# Side-chain substitutions in a minibinder against ClpS

The target was the ATP-dependent Clp protease adapter protein ClpS from Cyanophyceae.

Target sequence: MGTSVIDKSSTSTVRKHAPRYKVLLHNDDFNPMEYVVQVLMQTIAGMTQPQAVNIMMETHNSGVGLVITCALEHAEFYAETLCNNGLTSTIEPDE

Starting binder sequence: SPPTEEEKAENAKKQAALRAKLAPLVEEKMKGQPNLAQILLAIIMAMFIEAIANPELKKDFAYLKKRAKELGILEYYKVMLKVYKEVAN

The two are predicted to dock like this:
Amino acid sequence: MGTSVIDKSSTSTVRKHAPRYKVLLHNDDFNPMEYVVQVLMQTIAGMTQPQAVNIMMETHNSGVGLVITCALEHAEFYAETLCNNGLTSTIEPDE
Amino acid sequence: SPPTEEEKAENAKKQAALRAKLAPLVEEKMKGQPNLAQILLAIIMAMFIEAIANPELKKDFAYLKKRAKELGILEYYKVMLKVYKEVAN
């Protein structure tokens, strides 16, 4: 007969993925389309012109476009920078 | 109503033909950040190609013409529109 004591000895050796966040761009009628594309290319690391045009078109056609999915701190920085340039941007968790 | 498979295939053929004709007109080698006029040319090409399959986007052509005039590329817009009309028929 043994006595078992269950201690919480589990260290966090099991790693979870860092949460990911979608950076969203929302349609607006105030900024010229070419300005929206320029700001995307200036703000998002590695963004090419074809990628930025596609995001602008998606935003225009659907009301919202996915800019990038990244870690929370980068997503917050990107959305803030887009907003500081006059665009409308938000973030949400990527389930 | 949604397009049929035959309509999707026909639209894709027209889109490919339009891209082949417009790309040389838009193609420029960029150093650093592209200027707004070069960006607008790429937008016009993308919009005309999409309008083959999504005709409601033709409502935006007047806006694109206005921007092209303001950025000094109205003659490029006119040439691109002519090519669009030839392919879209």
């Amino acid at each position: 007969m043994g006595t078992s004591v269950i201690d919480k000895s589990s260290t966090s050796t099991v790693r979870k993925h860092a949460p990911r966040y979608k950076v969203l761009l929302h349609n607006d009628d105030f900024n010229p389309m070419e300005y929206v594309v320029q700001v995307l290319m200036q703000t998002i690391a590695g963004m090419t012109q074809p990628q930025a045009v596609n995001i602008m078109m998606e935003t225009h056609n659907s009301g919202v476009g996915l800019v990038i999915t990244c870690a929370l701190e980068h997503a917050e920085f990107y959305a803030e920078t887009l907003c500081n340039n006059g665009l409308t941007s938000t973030i949400e968790p990527d389930e | 109503s949604p397009p049929t498979e035959e309509e999707k295939a026909e639209n894709a053929k027209k889109q490919a033909a339009l891209r082949a004709k417009l790309a040389p007109l838009v193609e420029e080698k960029m150093k650093g950040q592209p200027n707004l006029a070069q960006i607008l040319l790429a937008i016009i090409m993308a919009m005309f190609i999409e309008a083959i399959a999504n005709p409601e986007l033709k409502k935006d052509f007047a806006y694109l013409k206005k921007r092209a005039k303001e950025l000094g590329i109205l003659e490029y817009y006119k040439v691109m529109l002519k090519v669009y009309k030839e392919v879209a028929n």

Every structure and binding effect described here was predicted by computation, not measured.

## 1. I39V

As a result of I39V, predicted affinity was neither appreciably gained nor lost. In the binder's second helix, I39 had rested against target E34, V37 and Q38. The shorter valine no longer reached Q38, which suggested that this contact was dispensable. The starting design remained the parent sequence, the best so far and the basis for the next mutant.

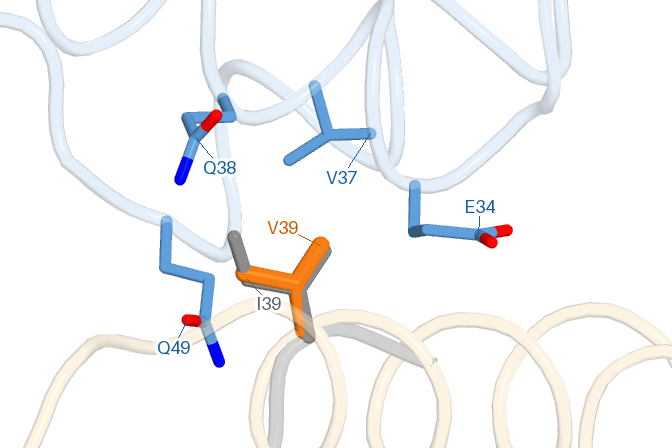
I39V, with the old side chain in gray, the new one in orange, and target E34, V37, Q38 and Q49 in blue. Throughout, dashed lines are the polar contacts of just the one model drawn; only those that persist from model to model count as bonds in the text.

## 2. P2E and M30S

Modeling suggested that, upon P2E and M30S, the binder lost a great deal of affinity, and the pair was dropped. Binder P2, in a loop, had made no lasting target contact, while M30 in the first helix had leaned on target Q49. The mutant could not be placed reliably on the target. Losing methionine's bulk was a plausible cause, but neither substitution was tested alone.

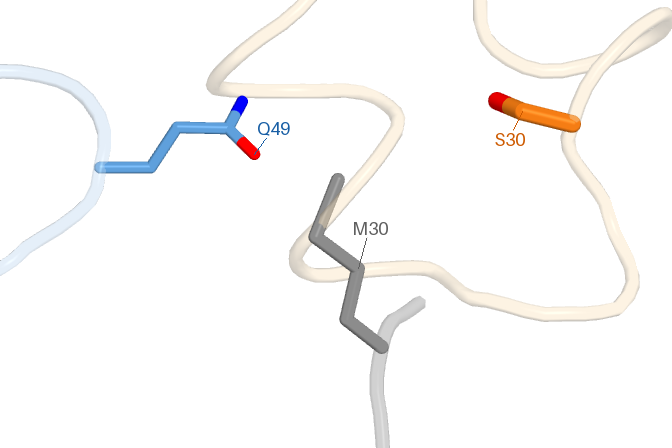
M30S laid onto the parent's pose, with target Q49.

## 3. M30L

When the binder took on M30L, the predicted result was a large loss of binding. With leucine replacing the methionine that had touched target Q49, no dependable complex emerged. Hydrophobicity alone seemed insufficient here, perhaps because branched leucine could not fit where flexible methionine did. M30 stayed.

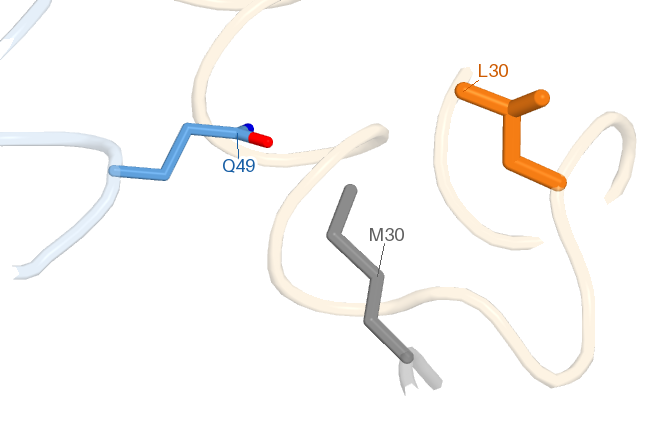
M30L superimposed on the parent's pose, beside target Q49.

## 4. M47Q

M47Q left predicted affinity about as it was. In the second helix, binder M47 had lain against target M33 and M57, and glutamine kept only M57. Meanwhile binder I43 reached target V53 and binder A46 settled against target M57, possibly offsetting the loss. The parent sequence was unchanged.

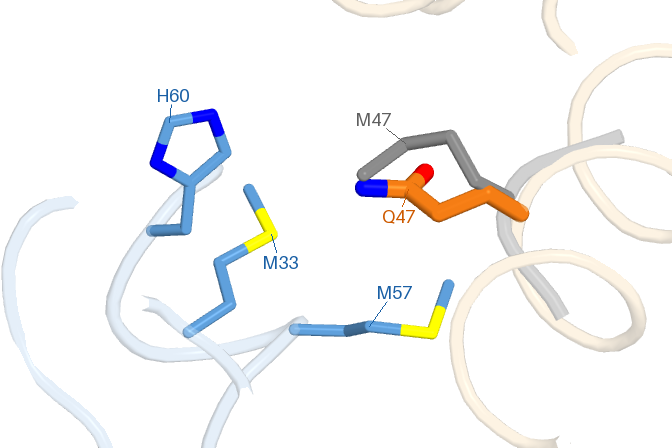
M47Q with target M33, M57 and H60.

## 5. L36K

L36K left the design an about equally good binder in the model and was not adopted. At this second-helix position, lysine lay along target E34 and Q38 as leucine had, and binder I43 picked up target V53. Lysine's long hydrocarbon stem probably stood in for leucine; no salt bridge to E34 appeared.

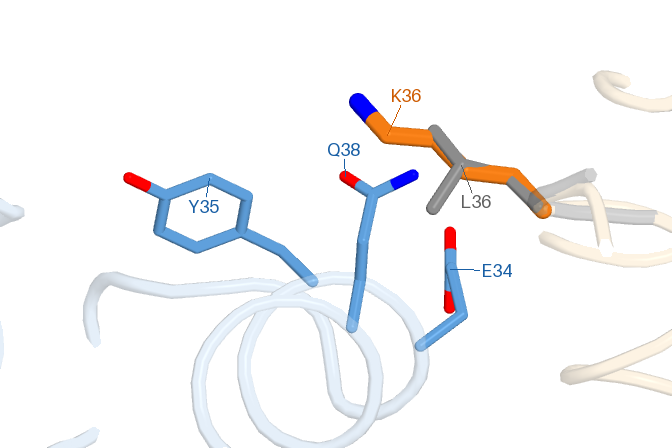
L36K with target E34, Y35 and Q38.

## 6. Q33H

The computed reading of Q33H was a large loss in affinity, so the glutamine stayed. Binder Q33, in a loop, had only grazed target Q42, yet the mutant had no trustworthy bound arrangement. So faint a contact did not explain so large an effect.

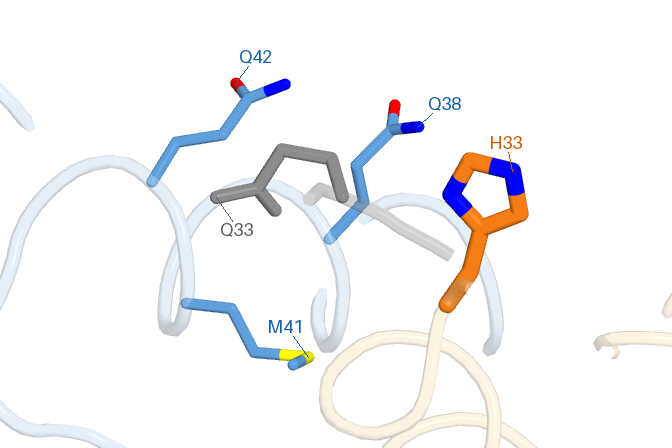
Q33H laid onto the parent's pose, with target Q38, M41 and Q42.

## 7. L40R

As a result of L40R, much predicted affinity was lost, and the mutant was discarded. Binder L40, in the second helix, had pressed against target E34. Arginine might have paired with that glutamate, but the binding mode became uncertain. A long, charged side chain may have disrupted close packing that leucine allowed.

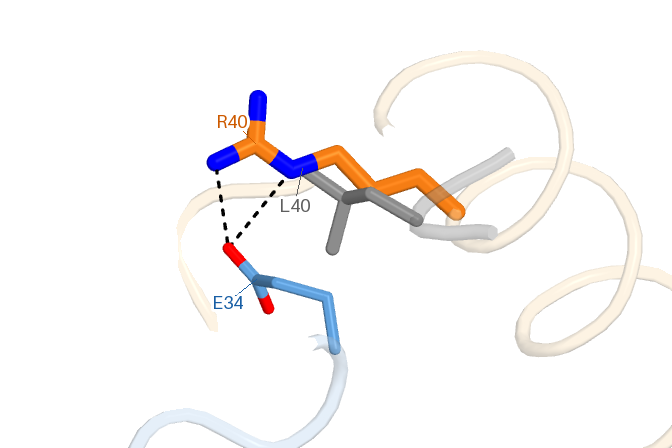
L40R with target E34.

## 8. A46Q and A62P

Modeling suggested that, upon A46Q and A62P, the binder gained affinity. In the second helix, A46 had merely brushed target V53 and M57, whereas the longer glutamine rested against V53. Binder position 62, in the third helix, made no persistent target contact before or after. Binder I43 also reached V53, and binder E50 gained a hydrogen bond to target N61.

A fuller fit around V53 was a reasonable explanation, but proline could have reshaped its helix, so neither substitution could take sole credit. Both entered the parent sequence.

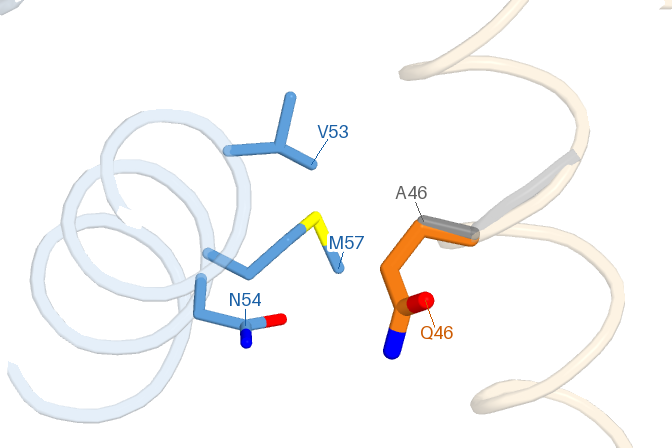
A46Q with target V53, N54 and M57.

## 9. I43V and K82E

When the binder took on I43V and K82E, the predicted result was a severe loss of binding, and neither was kept. Binder I43, in the second helix, had nestled among target M33, E34, V37, V53 and M56, while K82 in the binder's fourth helix had no regular partner on the target. The mutant gave no convincing complex. Shortening the side chain in that largely hydrophobic patch seemed the likelier cause, though the charge reversal could have contributed.

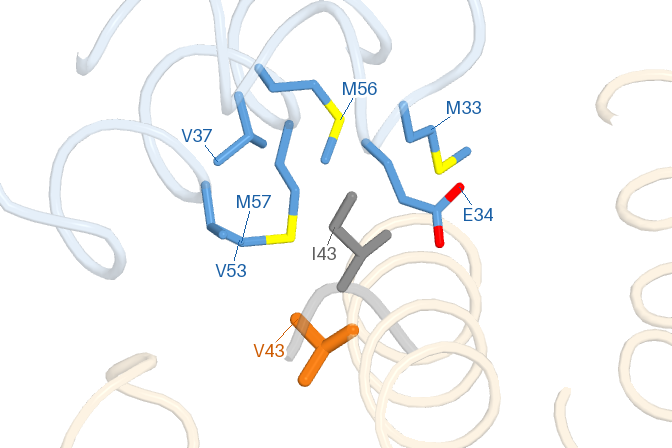
I43V with target M33, E34, V37, V53, M56 and M57.

## 10. A9E

A9E left computed affinity essentially as it stood. Neither alanine nor glutamate at this first-helix position engaged the target consistently, which probably explained why the added charge mattered little. The parent sequence kept A9.

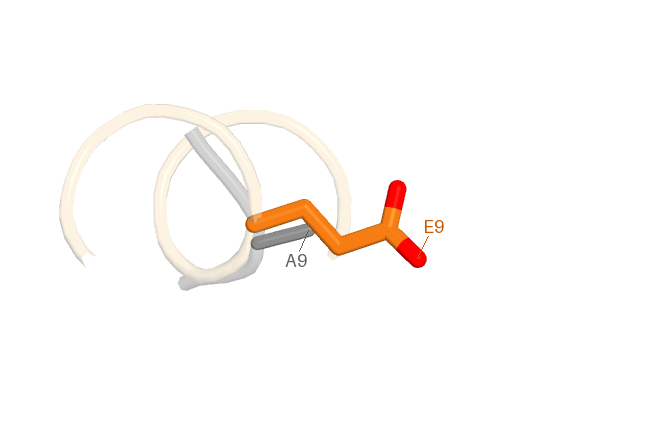
A9E, with no target residue near enough to be drawn.

## 11. R67Q

R67Q left the design a weaker binder in the model and was rejected. From the third helix, binder R67 had lain against target P32 and formed a salt bridge with target E34. Glutamine offered only a hydrogen bond to E34. That neutral interaction apparently could not replace arginine's charge and reach.

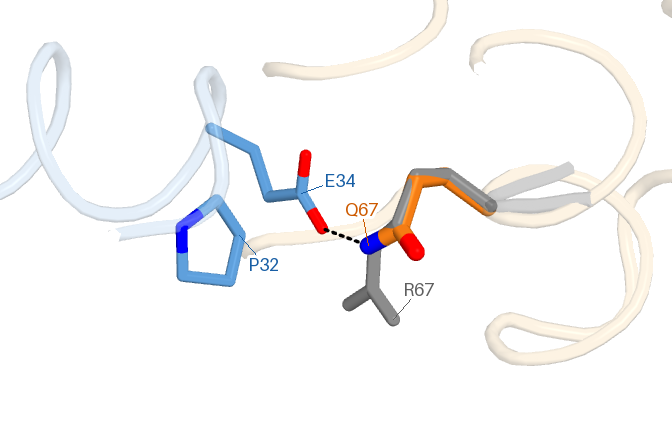
R67Q with target P32 and E34.

## 12. R67E

The computed reading of R67E was a loss in affinity. The contact with target P32 disappeared, and the salt bridge gave way to a negative charge close to target E34. Repulsion may have contributed, but since neutral glutamine had also fared worse, losing arginine's interactions was the simplest shared explanation. R67 stayed.

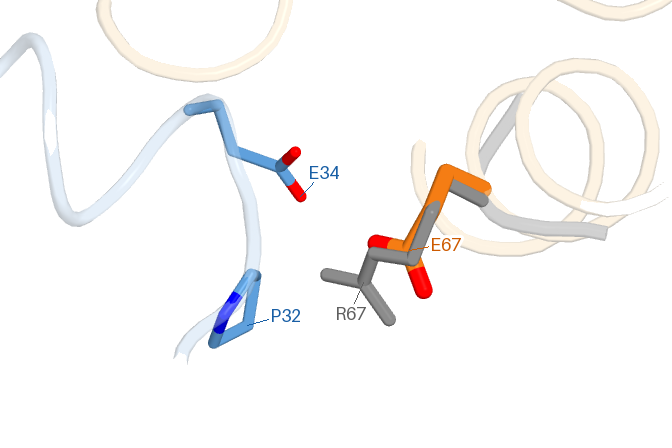
R67E with target P32 and E34.

## 13. E50L and L71T

As a result of E50L and L71T, predicted affinity fell sharply, and both were dropped. Binder E50, in the second helix, had touched target M57 and hydrogen-bonded to target N61. Binder L71, in the third, had leaned on target E34. The mutant's position on the target was unresolved. Leucine could not supply the side-chain hydrogen bond, and threonine was smaller and less suited to a helix, so either might have been responsible.

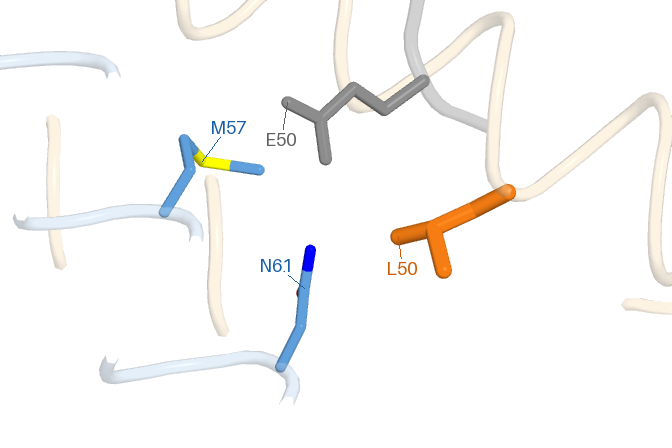
E50L superimposed on the parent's pose, with target M57 and N61.

## 14. D60R and L64F

Modeling suggested that, upon D60R and L64F, the binder lost much of its affinity. Both lay in the third helix. Arginine traded aspartate's hydrogen bond to target H60 for one to target N61, and phenylalanine pressed on target M33, which leucine had only skimmed.

Binder M30 regained a contact with target Q49, but binder M47 lost target M33 and M57, and binder Y63 lost its hydrogen bond to the M33 backbone. The larger side chains may have pushed established contacts apart. Neither was retained.

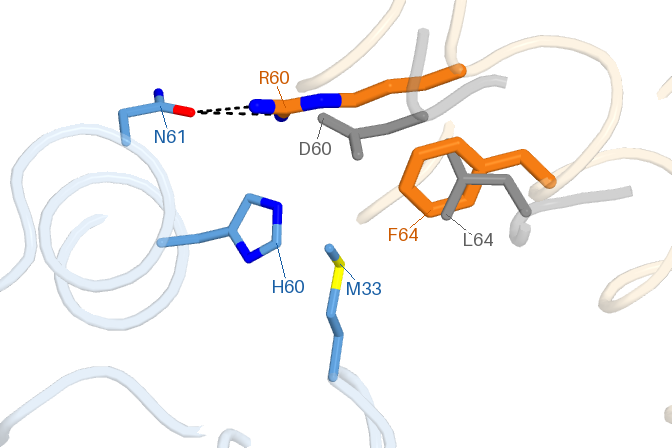
D60R and L64F with target M33, H60 and N61.

## 15. Q46L and L71I

When the binder took on Q46L and L71I, the predicted result was a loss of binding, and the pair was set aside. Binder L46 spread beyond target V53 to N54 and M57, while binder I71 still met target E34. Binder D60 added packing against target H60, but binder E50 lost M57. Broader contact at position 46 thus came with no net benefit, and the contacts did not settle which substitution was at fault.

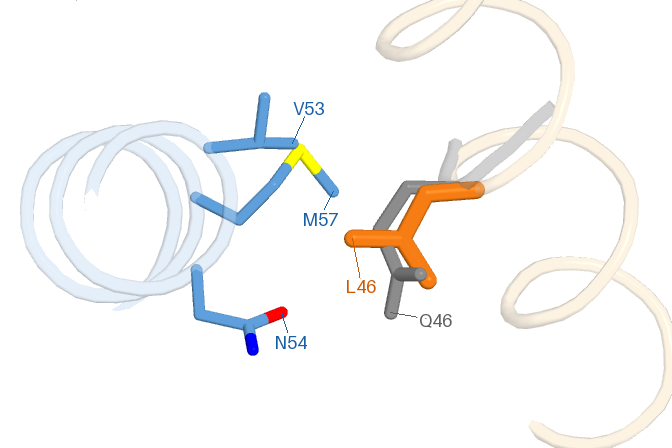
Q46L with target V53, N54 and M57.

## 16. L36K and R67N

L36K with R67N greatly weakened predicted affinity, and the parent sequence stood. Binder L36 had touched target E34 and Q38, and binder R67 had engaged target P32 and E34; the mutant yielded no reliable placement. Because L36K alone had been tolerated in the starting design, and other replacements of R67 had hurt, suspicion fell on R67N. A combined effect remained possible.

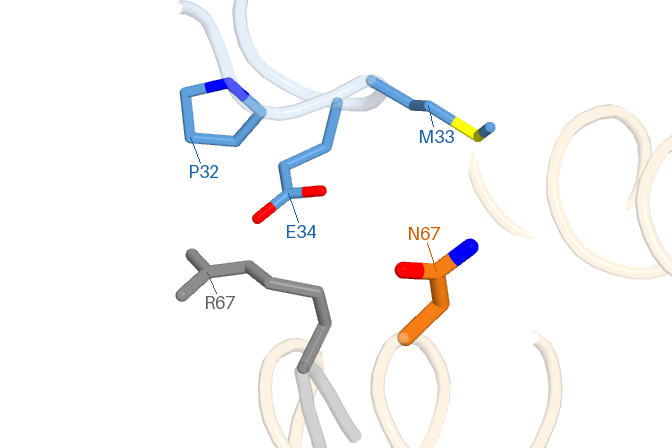
R67N laid onto the parent's pose, with target P32, M33 and E34.

## 17. I39M and D60E

I39M and D60E left the design a weaker binder by prediction and were not carried forward. Binder M39 still met target E34, V37 and Q38. Binder E60 preserved the hydrogen bond to target H60 and also rested against it, and binder A42 reached target Q49. These contacts did not account for the decline.

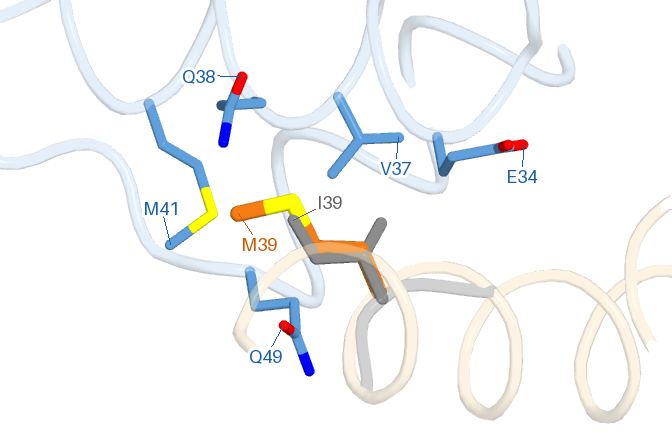
I39M with target E34, V37, Q38, M41 and Q49.

## 18. K29Y

The computed reading of K29Y was a gain in affinity, and it joined the parent sequence. Neither lysine nor tyrosine at this first-helix position held a lasting contact with the target, so the interface offered no direct explanation. Tyrosine may have steadied the binder's own fold.

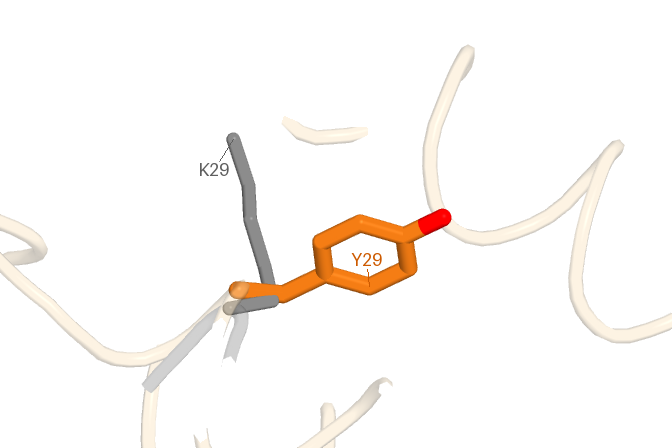
K29Y, with no target residue close enough to be shown.

## 19. L57Y

As a result of L57Y, predicted affinity showed no real gain or loss. Binder L57, in the third helix, had scarcely reached target N61. Tyrosine lay against both target M57 and N61, and binder Q46 also met M57. The extra contact apparently added little, and the substitution was not adopted.

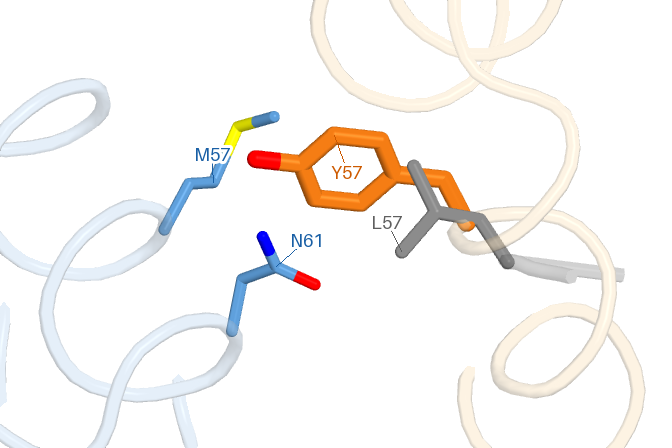
L57Y with target M57 and N61.

## The final design and what ClpS favored

The best design was mutant 18, which carried K29Y, A46Q and A62P. It was predicted to bind far better than the starting design, and its interface was modeled with confidence.

Final binder sequence: SPPTEEEKAENAKKQAALRAKLAPLVEEYMKGQPNLAQILLAIIMQMFIEAIANPELKKDFPYLKKRAKELGILEYYKVMLKVYKEVAN

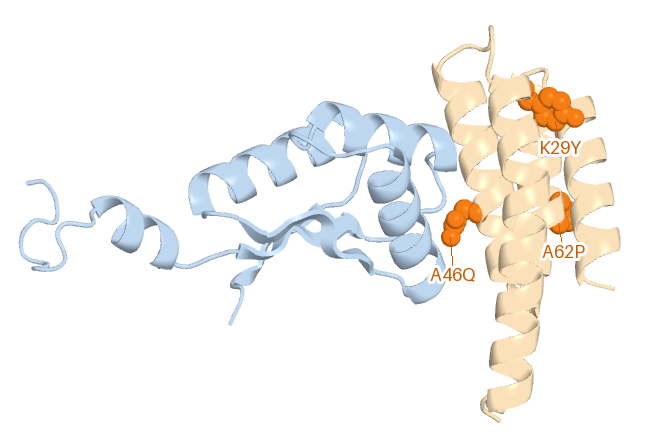
The whole final complex, with the target in pale blue, the binder in pale orange, and side chains that differ from the start as orange spheres.

The predictions favored a largely hydrophobic face on the binder's second helix. At its center, I43 met target M33, E34, V37, V53 and M56. Binder L36, I39 and L40 gathered around target E34, while binder Q46 covered target V53, and binder M47 and E50 covered target M57. Lysine at 36, valine at 39 and glutamine at 47 were each tolerated.

In the third helix, the predictions favored specific polar partners: arginine at 67 for a salt bridge to target E34, aspartate at 60 for a hydrogen bond to target H60, and tyrosine at 63, never itself varied, for one to the target's M33 backbone. Leucine at 71 added packing against E34.

The clearest things to avoid in the binder, by these predictions, were replacing R67 and introducing arginine at 40, leucine at 30 or histidine at 33, although the last two positions lay outside the final interface. Paired substitutions warned less directly against shrinking I43, enlarging positions 60 and 64 together, or replacing E50 and L71 together. Keeping the hydrophobic center and its neighboring polar interactions appeared to matter more than simply adding contacts.